Interface mutations in an antibody Fv modelled against the thioesterase YigI

A loop isoleucine, flanked by a glycine and a serine, marks the site examined here on YigI, a medium/long-chain acyl-CoA thioesterase from Pseudomonadota. The binder is an antibody Fv. All structures and binding changes are computational predictions, with no confirmation by measurement.

Target sequence: MNEALNPPSLAEAVNAKGFTKAAGFRIVTVQPGYAEVALPRRDDLLQFFGHFHGGVITALADQAAGIAVTSQLPKGRIGVTVELKINFMEPARGAELVARAKTLKMSGSIGVATVEIFSKDGISETLCAFCTATMRGLDLPTEFR

Starting design: VH: QVQLQESGPGLVKPSETLSLTCTVSGFSVKDYDLHWVRQAPGKGLEWLGVIGTNGKTAYNTPFTSRLTISVDTSKNQFSLKLSSVTAADTAVYYCARSELTAFDHWGQGTLVTVSS VL: EIVLTQSPDFQSVTPKEKVTITCRASQSVYQNLHWYQQKPDQSPKLLIKHADELESGIPSRFSGSGSGTDFTLTINSLEAEDAATYYCQQGVSVPYTFGQGTKLEIK

Co-folded model of the target and the binder:
Amino acid sequence: MNEALNPPSLAEAVNAKGFTKAAGFRIVTVQPGYAEVALPRRDDLLQFFGHFHGGVITALADQAAGIAVTSQLPKGRIGVTVELKINFMEPARGAELVARAKTLKMSGSIGVATVEIFSKDGISETLCAFCTATMRGLDLPTEFR
Amino acid sequence: QVQLQESGPGLVKPSETLSLTCTVSGFSVKDYDLHWVRQAPGKGLEWLGVIGTNGKTAYNTPFTSRLTISVDTSKNQFSLKLSSVTAADTAVYYCARSELTAFDHWGQGTLVTVSS
Amino acid sequence: EIVLTQSPDFQSVTPKEKVTITCRASQSVYQNLHWYQQKPDQSPKLLIKHADELESGIPSRFSGSGSGTDFTLTINSLEAEDAATYYCQQGVSVPYTFGQGTKLEIK
């Protein structure tokens, strides 16, 4: 049975609250099974010698994966993280992080996504981290439906 | 010591193509975003475009149909071609590199005059 | 396109005075705002990067502040050699843009 999927506006509403609002994550694109989320550089996002902190990169990857999977869940359900693994491959020295998440597979309420995280300096990008995530669909609380 | 130097004809006829080359030393053109910026006499700075480390380009909106920026890694140079020039294209042309979007090194600039 | 508006366009100042130049962006540029000095017949020179970071080799009388849309370049105790035109530039998105410039002149 096909059900109506979550609209892109759900991702904006979720991103506008709590940690993701405070962190300054900016949704660039939401499409079925795909999300792009950006984070401009700030001093409070950097590790002690001036690269984006690994925890910040991880949080951005987690958000992008959640948006990508949630976009393929039935309306009123949201993906929550079950497992996330990230590999840091290059220093994140740029003026912006860009996380690009793709849903690899949906199996019932379980979604698996990959996330590529780029360090962007001007128009130039370097792949700085790669993430795999397992998400589980849960019902949104009634007040957010 | 990082250096950039513009070269090319100082006089170009209307409707022709303005062509400039920036020769760099002290760094490799493949490792930085590379820009062209111009300044008409008595006016402010105008960003023209950029070529990134993977060869991608972006051009300022008025120039998208006339401007080509390219790189030659074997000569450690990058270049500008601006077609169909008019008197409004008379300016000092600068090449520059950027790091974290700041233009940290500039060429000396070269005046190009568009005149019959 | 992000428009940067500088104030003032022109200022005549006395040596040893404190000088303040402002740059206002039409939308947030975060801290991605840079300041340049250009003397007559010379290329621009980077002074301040990322709103408040002094470029190597620039005198400490220069400082920058601000974030978001409102930025300030300060010259603390002006010297005669500081007579020049000053530009702000945003690096958030293409097209990259410059302010219209602020010309400082010595009285």
């Amino acid at each position: 049975m096909n059900e109506a999927l979550n609209p892109p506006s759900l991702a904006e509403a979720v991103n506008a609250k709590g940690f993701t609002k405070a962190a300054g994550f900016r949704i660039v694109t939401v499409q079925p099974g795909y999300a792009e989320v950006a984070l401009p550089r700030r001093d409070d996002l950097l590790q002690f010698f001036g690269h984006f902190h690994g925890g910040v990169i991880t949080a951005l990857a987690d958000q992008a994966a959640g948006i990508a999977v949630t976009s393929q869940l039935p309306k009123g359900r949201i993906g929550v993280t079950v497992e996330l693994k990230i590999n840091f491959m290059e220093p994140a020295r740029g003026a912006e992080l860009v996380a690009r998440a793709k849903t690899l597979k949906m199996s019932g309420s379980i979604g698996v996504a990959t996330v590529e995280i780029f360090s962007k300096d001007g128009i130039s990008e370097t792949l700085c981290a790669f993430c795999t995530a397992t998400m589980r669909g849960l019902d949104l609380p009634t007040e957010f439906r | 010591q990082v250096q950039l130097q513009e070269s090319g004809p100082g006089l170009v006829k209307p409707s022709e193509t303005l062509s400039l080359t920036c020769t760099v030393s002290g760094f490799s053109v493949k490792d930085y975003d590379l820009h062209w910026v111009r300044q008409a006499p008595g006016k402010g700075l105008e960003w023209l475009g950029v070529i990134g480390t993977n060869g991608k380009t972006a051009y300022n909106t008025p120039f998208t149909s006339r401007l080509t920026i390219s790189v030659d890694t074997s000569k450690n140079q990058f270049s500008l071609k601006l077609s169909s020039v008019t008197a409004a294209d008379t300016a000092v042309y600068y090449c520059a590199r950027s790091e974290l979007t700041a233009f940290d090194h500039w060429g000396q600039g070269t005046l190009v005059t568009v005149s019959s | 396109e992000i428009v940067l508006t500088q104030s003032p366009d022109f200022q005549s100042v006395t040596p040893k005075e404190k000088v303040t130049i402002t740059c206002r962006a039409s939308q947030s540029v975060y801290q991605n705002l840079h300041w340049y000095q250009q003397k007559p017949d010379q290329s621009p020179k980077l002074l301040i990067k990322h709103a408040d970071e002094l470029e190597s080799g620039i005198p400490s009388r220069f400082s920058g502040s601000g974030s978001g849309t409102d930025f300030t370049l300060t010259i603390n105790s002006l010297e005669a050699e500081d007579a020049a035109t000053y530009y702000c530039q945003q690096g958030v998105s293409v097209p990259y843009t410059f302010g219209q410039g602020t010309k400082l002149e010595i009285k």

Numbering is sequential along each chain. Binder residues are labelled heavy or light, and all others belong to the target. In the starting model, heavy Asp33, heavy Val50 and heavy Thr53 surround target Ile123 and Ser124. The backbones of heavy Leu100 and heavy Thr101 hydrogen-bond to Asp121, and light Tyr30 rests against Pro40.

In trial 1, leucine in place of heavy Thr101, in CDR-H3, has no appreciable predicted effect on binding. The backbone hydrogen bond to Asp121 persists, and an added contact with Ala95 brings no evident benefit. Threonine is retained.

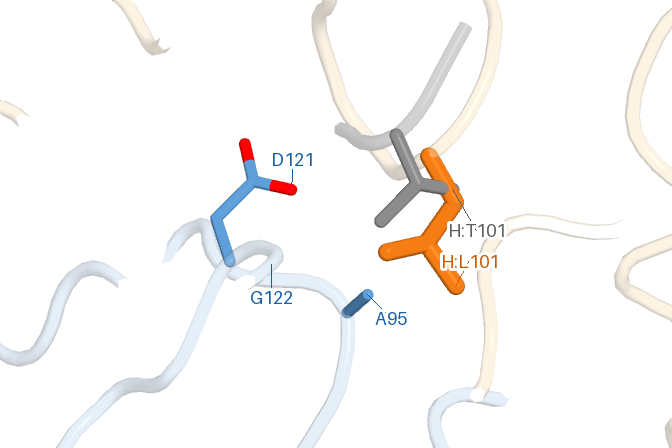
Leucine in place of heavy Thr101 near Ala95 and Asp121, with the old side chain gray, the new one orange and target residues blue. Throughout, dashed lines are the polar contacts of just the one model drawn; the text counts only contacts that most of the models share.

With tyrosine in place of heavy Asp33, in CDR-H1, the binder of trial 2 is expected to bind far less tightly. Aspartate hydrogen-bonds to Ser124 and the backbone of Ile123, whereas the variant cannot be placed reliably on the target. The ring may be too bulky for this polar contact, and aspartate stays.

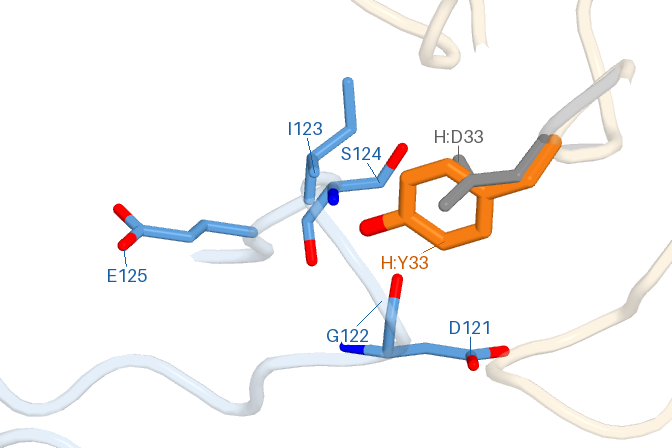
Tyrosine in place of heavy Asp33, laid onto the earlier pose beside target Asp121 through Glu125.

Under trial 3, histidine in place of heavy Thr53 in CDR-H2, predicted binding is much worse. Threonine lies against Ser124 and hydrogen-bonds to it through both backbone and side chain. The variant yields no dependable complex, so a poor fit of the larger ring is only an inference. The mutation is dropped.

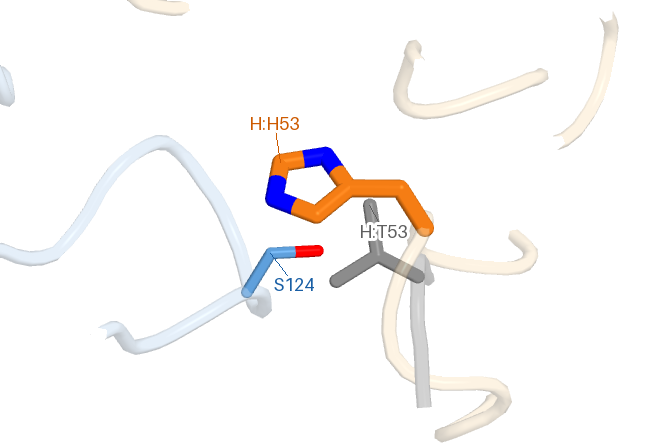
Histidine in place of heavy Thr53 beside target Ser124.

In trial 4, glutamate in place of heavy Asp33 is predicted to be favorable. Glutamate keeps the earlier hydrogen bonds, adds one to the Ser124 backbone and lies along Gly122, Ile123 and Ser124. Heavy Ala58 also meets Ile123. The extra methylene probably lets the same acidic group reach further along the loop. This becomes the best design so far.

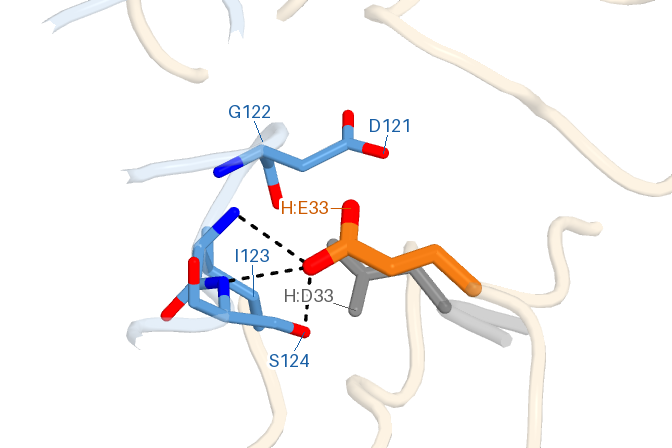
Glutamate in place of heavy Asp33 beside target Gly122, Ile123 and Ser124.

With isoleucine in place of both heavy Val50 and heavy Lys56, and glutamate in place of heavy Leu100, the binder of trial 5 is expected to bind less tightly. The two CDR-H2 positions meet Ile123 much as before. Heavy Glu100 trades contacts with Gly94 and Asp121 for a salt bridge to Arg93, close to the like charge of Glu90. The binder shifts, and despite new contacts elsewhere, heavy Glu33 loses Gly122 and Ile123. That loss may explain the result, but no single mutation can be blamed, and none is kept.

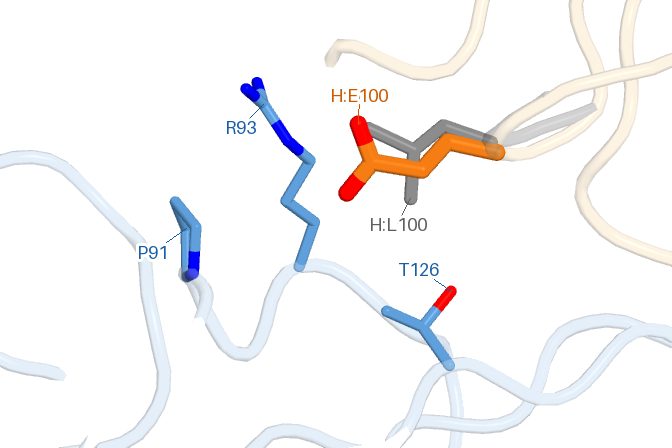
Glutamate in place of heavy Leu100 near target Pro91, Arg93 and Thr126, with the old binder laid onto the new pose.

Under trial 6, tyrosine in place of heavy Glu99 in CDR-H3, modelled binding is essentially unaffected. Either residue only grazes Asp121, which may explain why such different side chains are tolerated. Glutamate remains.

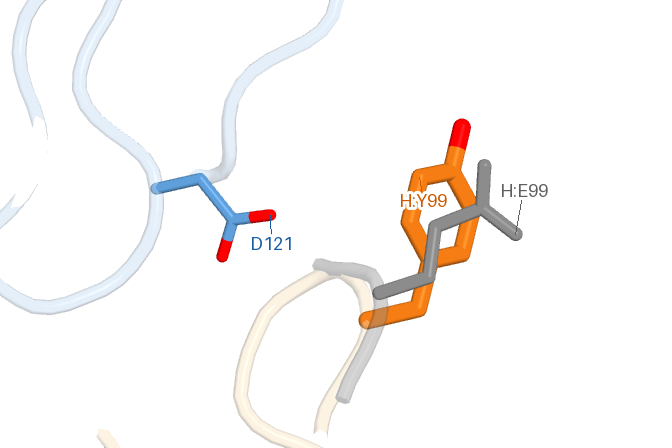
Tyrosine in place of heavy Glu99 near target Asp121.

In trial 7, glutamate in place of light Gln31, in CDR-L1, is predicted to be about neutral. Glutamine sits at the fringe of Arg41, Arg42 and Asp43. Glutamate brings a negative charge near Asp43 without forming a salt bridge to either arginine, and it is not adopted.

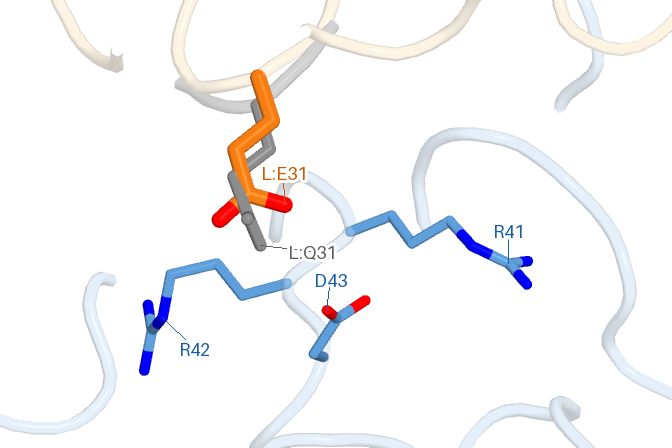
Glutamate in place of light Gln31 near target Arg41, Arg42 and Asp43.

With glutamine in place of heavy Leu100, the binder of trial 8 is expected to bind more tightly. Glutamine preserves the contacts with Gly94 and Asp121, and also lies against Arg93 and hydrogen-bonds to its backbone, a bond that a leucine side chain cannot make. Nearby, light His50 meets Arg41, and light Glu53 forms a salt bridge with that arginine. The amide appears well suited to the exposed backbone here, and the variant becomes the best design so far.

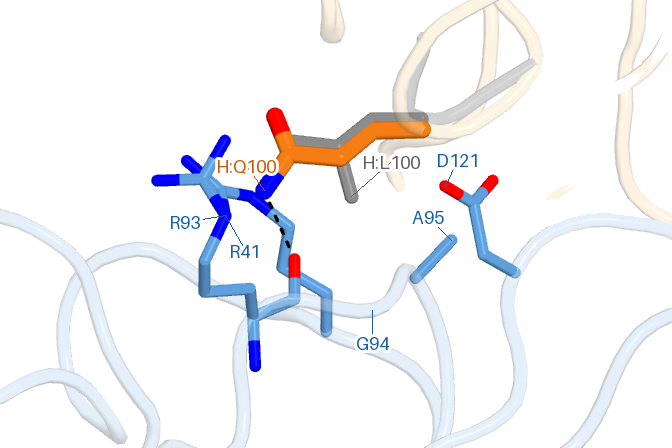
Glutamine in place of heavy Leu100 among target Arg41, Arg93, Gly94 and Asp121.

Under trial 9, leucine in place of heavy Val50, computed binding is about the same. Both side chains rest on Ile123, and heavy Thr53 gains packing against Ser124. Valine seems to supply enough nonpolar surface already, and it stays.

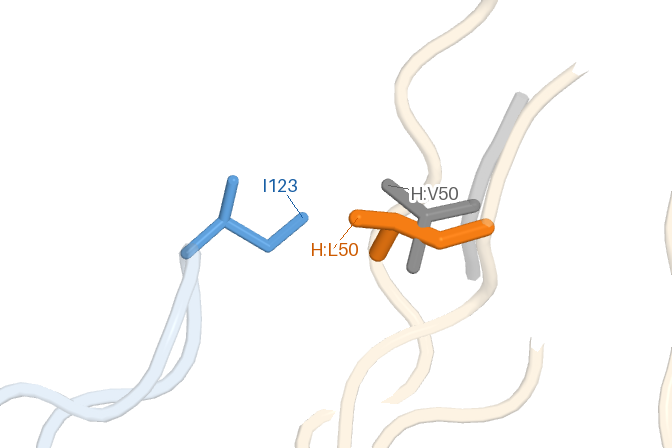
Leucine in place of heavy Val50 beside target Ile123.

In trial 10, arginine in place of heavy Thr57, phenylalanine in place of light Tyr30 and isoleucine in place of light Asn32 are together predicted to be strongly unfavorable. Beforehand, light Tyr30 lies against Pro40, while heavy Thr57 and light Asn32 only brush Ile123 and Ala95, respectively. The variant has no trustworthy placement, so contacts cannot identify the cause. All three are discarded.

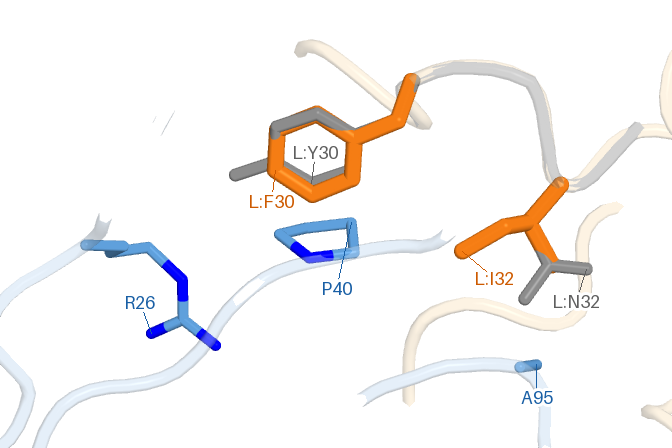
Phenylalanine in place of light Tyr30 and isoleucine in place of light Asn32, laid onto the earlier pose near target Arg26, Pro40 and Ala95.

With tyrosine in place of heavy Glu99, and glutamate in place of both heavy Gln100 and light Gln31, the binder of trial 11 is expected to bind about as tightly as the best design so far. Heavy Tyr99 reaches Arg93. Heavy Glu100 gives up Arg93 for a salt bridge to Arg41 and a hydrogen bond to the Gly94 backbone, while still holding Asp121. Light Glu31 meets Arg42 and keeps the bond that glutamine now makes to the Asp43 backbone, but sits near that residue's charge. Gains and losses may cancel, and the set is not kept.

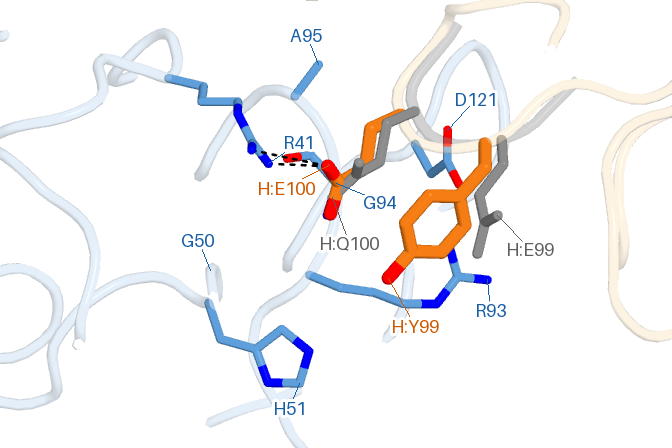
Glutamate in place of heavy Gln100 and tyrosine in place of heavy Glu99 near target Arg41, Arg93, Gly94 and Asp121.

Under trial 12, glycine in place of heavy Thr101, predicted binding is worse. The backbone bond to Asp121 survives and light Val94 gains a contact with Ile123, so the contacts do not explain the decline. Since leucine is tolerated here, glycine may leave CDR-H3 too flexible. Threonine is retained.

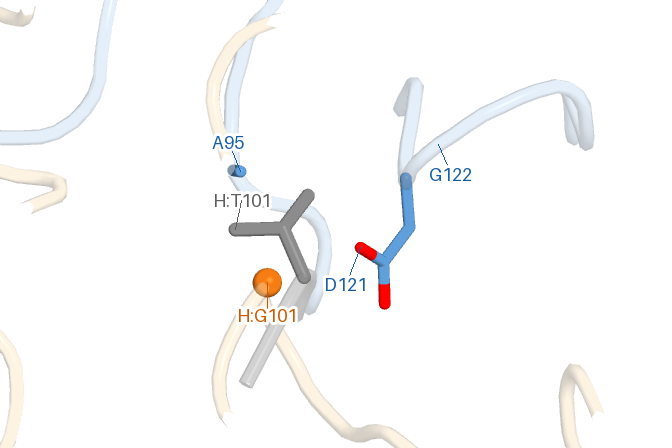
Glycine in place of heavy Thr101 near target Ala95, Asp121 and Gly122.

In trial 13, glutamate in place of light Gln31, tyrosine in place of light Asp52 and asparagine in place of light Glu53 are together predicted to be favorable. The two original CDR-L2 acids both lie near Asp43. Light Tyr52 now rests against that aspartate and light Asn53 hydrogen-bonds to it, although the salt bridge to Arg41 is lost. Light Glu31 leaves the Asp43 backbone for Arg42, light Tyr30 gains a hydrogen bond to Arg26, and heavy Gln100 loses its packing against Arg93. Relief of charge repulsion is a plausible cause, given that light Glu31 alone is neutral in trial 7, but neither CDR-L2 mutation is tested separately. All three enter the best design so far.

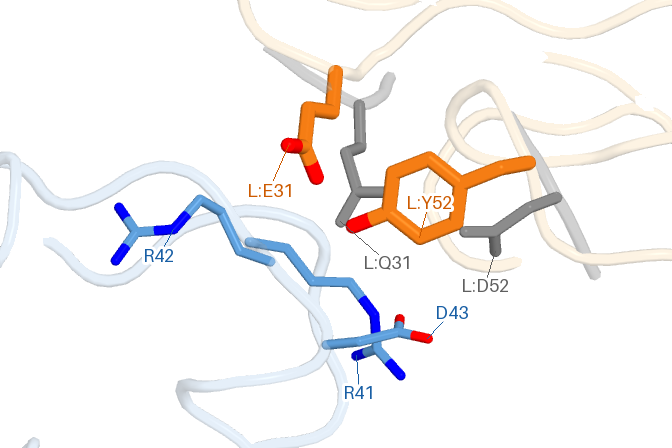
Glutamate in place of light Gln31 and tyrosine in place of light Asp52 near target Arg41, Arg42 and Asp43.

With aspartate in place of heavy Asn54, leucine in place of heavy Gln100 and threonine in place of light Glu31, the binder of trial 14 is expected to bind far less tightly. Heavy position 54 makes no lasting target contact in either form. Heavy Leu100 adds Ala95 but lacks the bond to the Arg93 backbone, light Thr31 loses Arg42, and light Asn53 releases Asp43. A cost from leucine would agree with trial 8, though its share is unknown. The set is dropped.

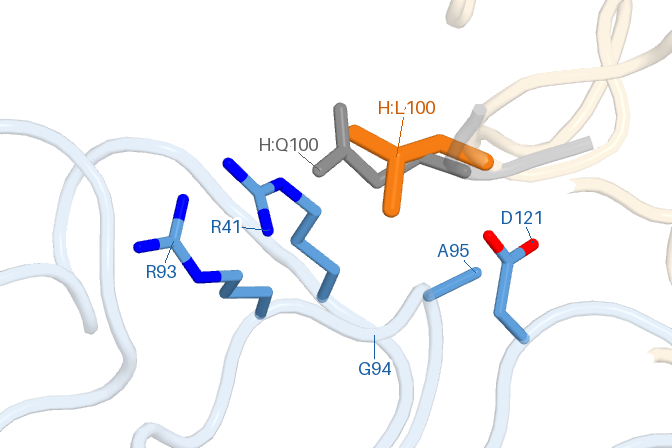
Leucine in place of heavy Gln100 among target Arg41, Arg93, Gly94 and Ala95.

Under trial 15, histidine in place of heavy Glu33, modelled binding is much worse. The hydrogen bonds to Ile123 and Ser124 disappear, histidine merely rests on Ser124, and the binder sits differently on the target. As with tyrosine, a ring seems unable to stand in for the carboxylate. Glutamate stays.

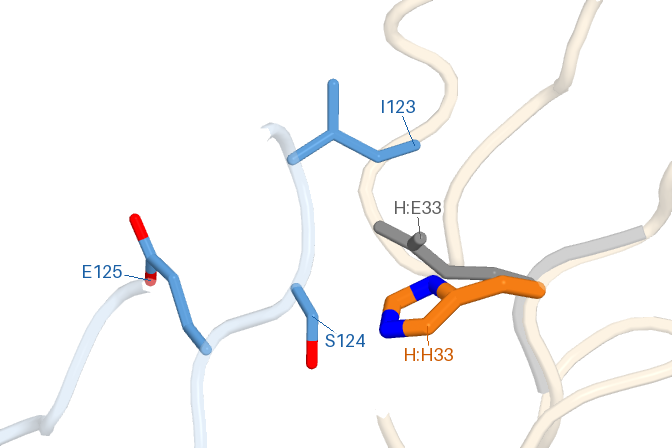
Histidine in place of heavy Glu33 near target Ile123, Ser124 and Glu125, with the old binder laid onto the new pose.

In trial 16, isoleucine in place of light Tyr30 is predicted to be unfavorable. Isoleucine keeps Pro40 and adds Arg42, but has no hydroxyl to bond with Arg26. Light Asn53 also loses its bond to Asp43. These losses apparently outweigh new contacts from light Glu31 to the Asp43 backbone and from heavy Thr53 to Ser124. Tyrosine is retained.

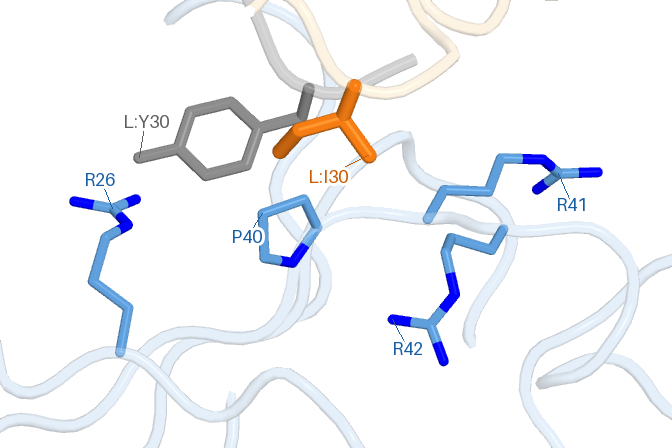
Isoleucine in place of light Tyr30 near target Arg26, Pro40 and Arg42.

The best design overall comes from trial 13 and carries heavy Glu33, heavy Gln100, light Glu31, light Tyr52 and light Asn53. It is predicted to bind far better than the starting design, and its interface is modelled with confidence.

Final design: VH: QVQLQESGPGLVKPSETLSLTCTVSGFSVKDYELHWVRQAPGKGLEWLGVIGTNGKTAYNTPFTSRLTISVDTSKNQFSLKLSSVTAADTAVYYCARSEQTAFDHWGQGTLVTVSS VL: EIVLTQSPDFQSVTPKEKVTITCRASQSVYENLHWYQQKPDQSPKLLIKHAYNLESGIPSRFSGSGSGTDFTLTINSLEAEDAATYYCQQGVSVPYTFGQGTKLEIK

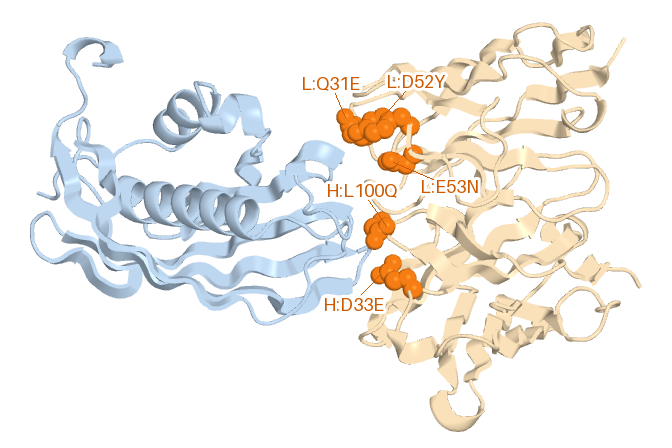
The whole final complex, with the target pale blue, the binder pale orange and side chains that differ from the start shown as orange spheres.

At target Ile123 and Ser124, the predictions favor an acid at heavy position 33, with glutamate ahead of aspartate, supported by the small, polar heavy Thr53 and an aliphatic residue at heavy position 50. In CDR-H3, they favor backbone bonds to Asp121, glutamine over leucine at heavy position 100, and threonine or leucine at heavy position 101. On the light side, they favor tyrosine at position 30, facing Arg26 and Pro40, and, on the evidence of a combined change, uncharged polar or aromatic residues at positions 52 and 53. They argue against rings at heavy positions 33 and 53, glycine at heavy position 101 and, more tentatively, a cluster of acids beside Asp43.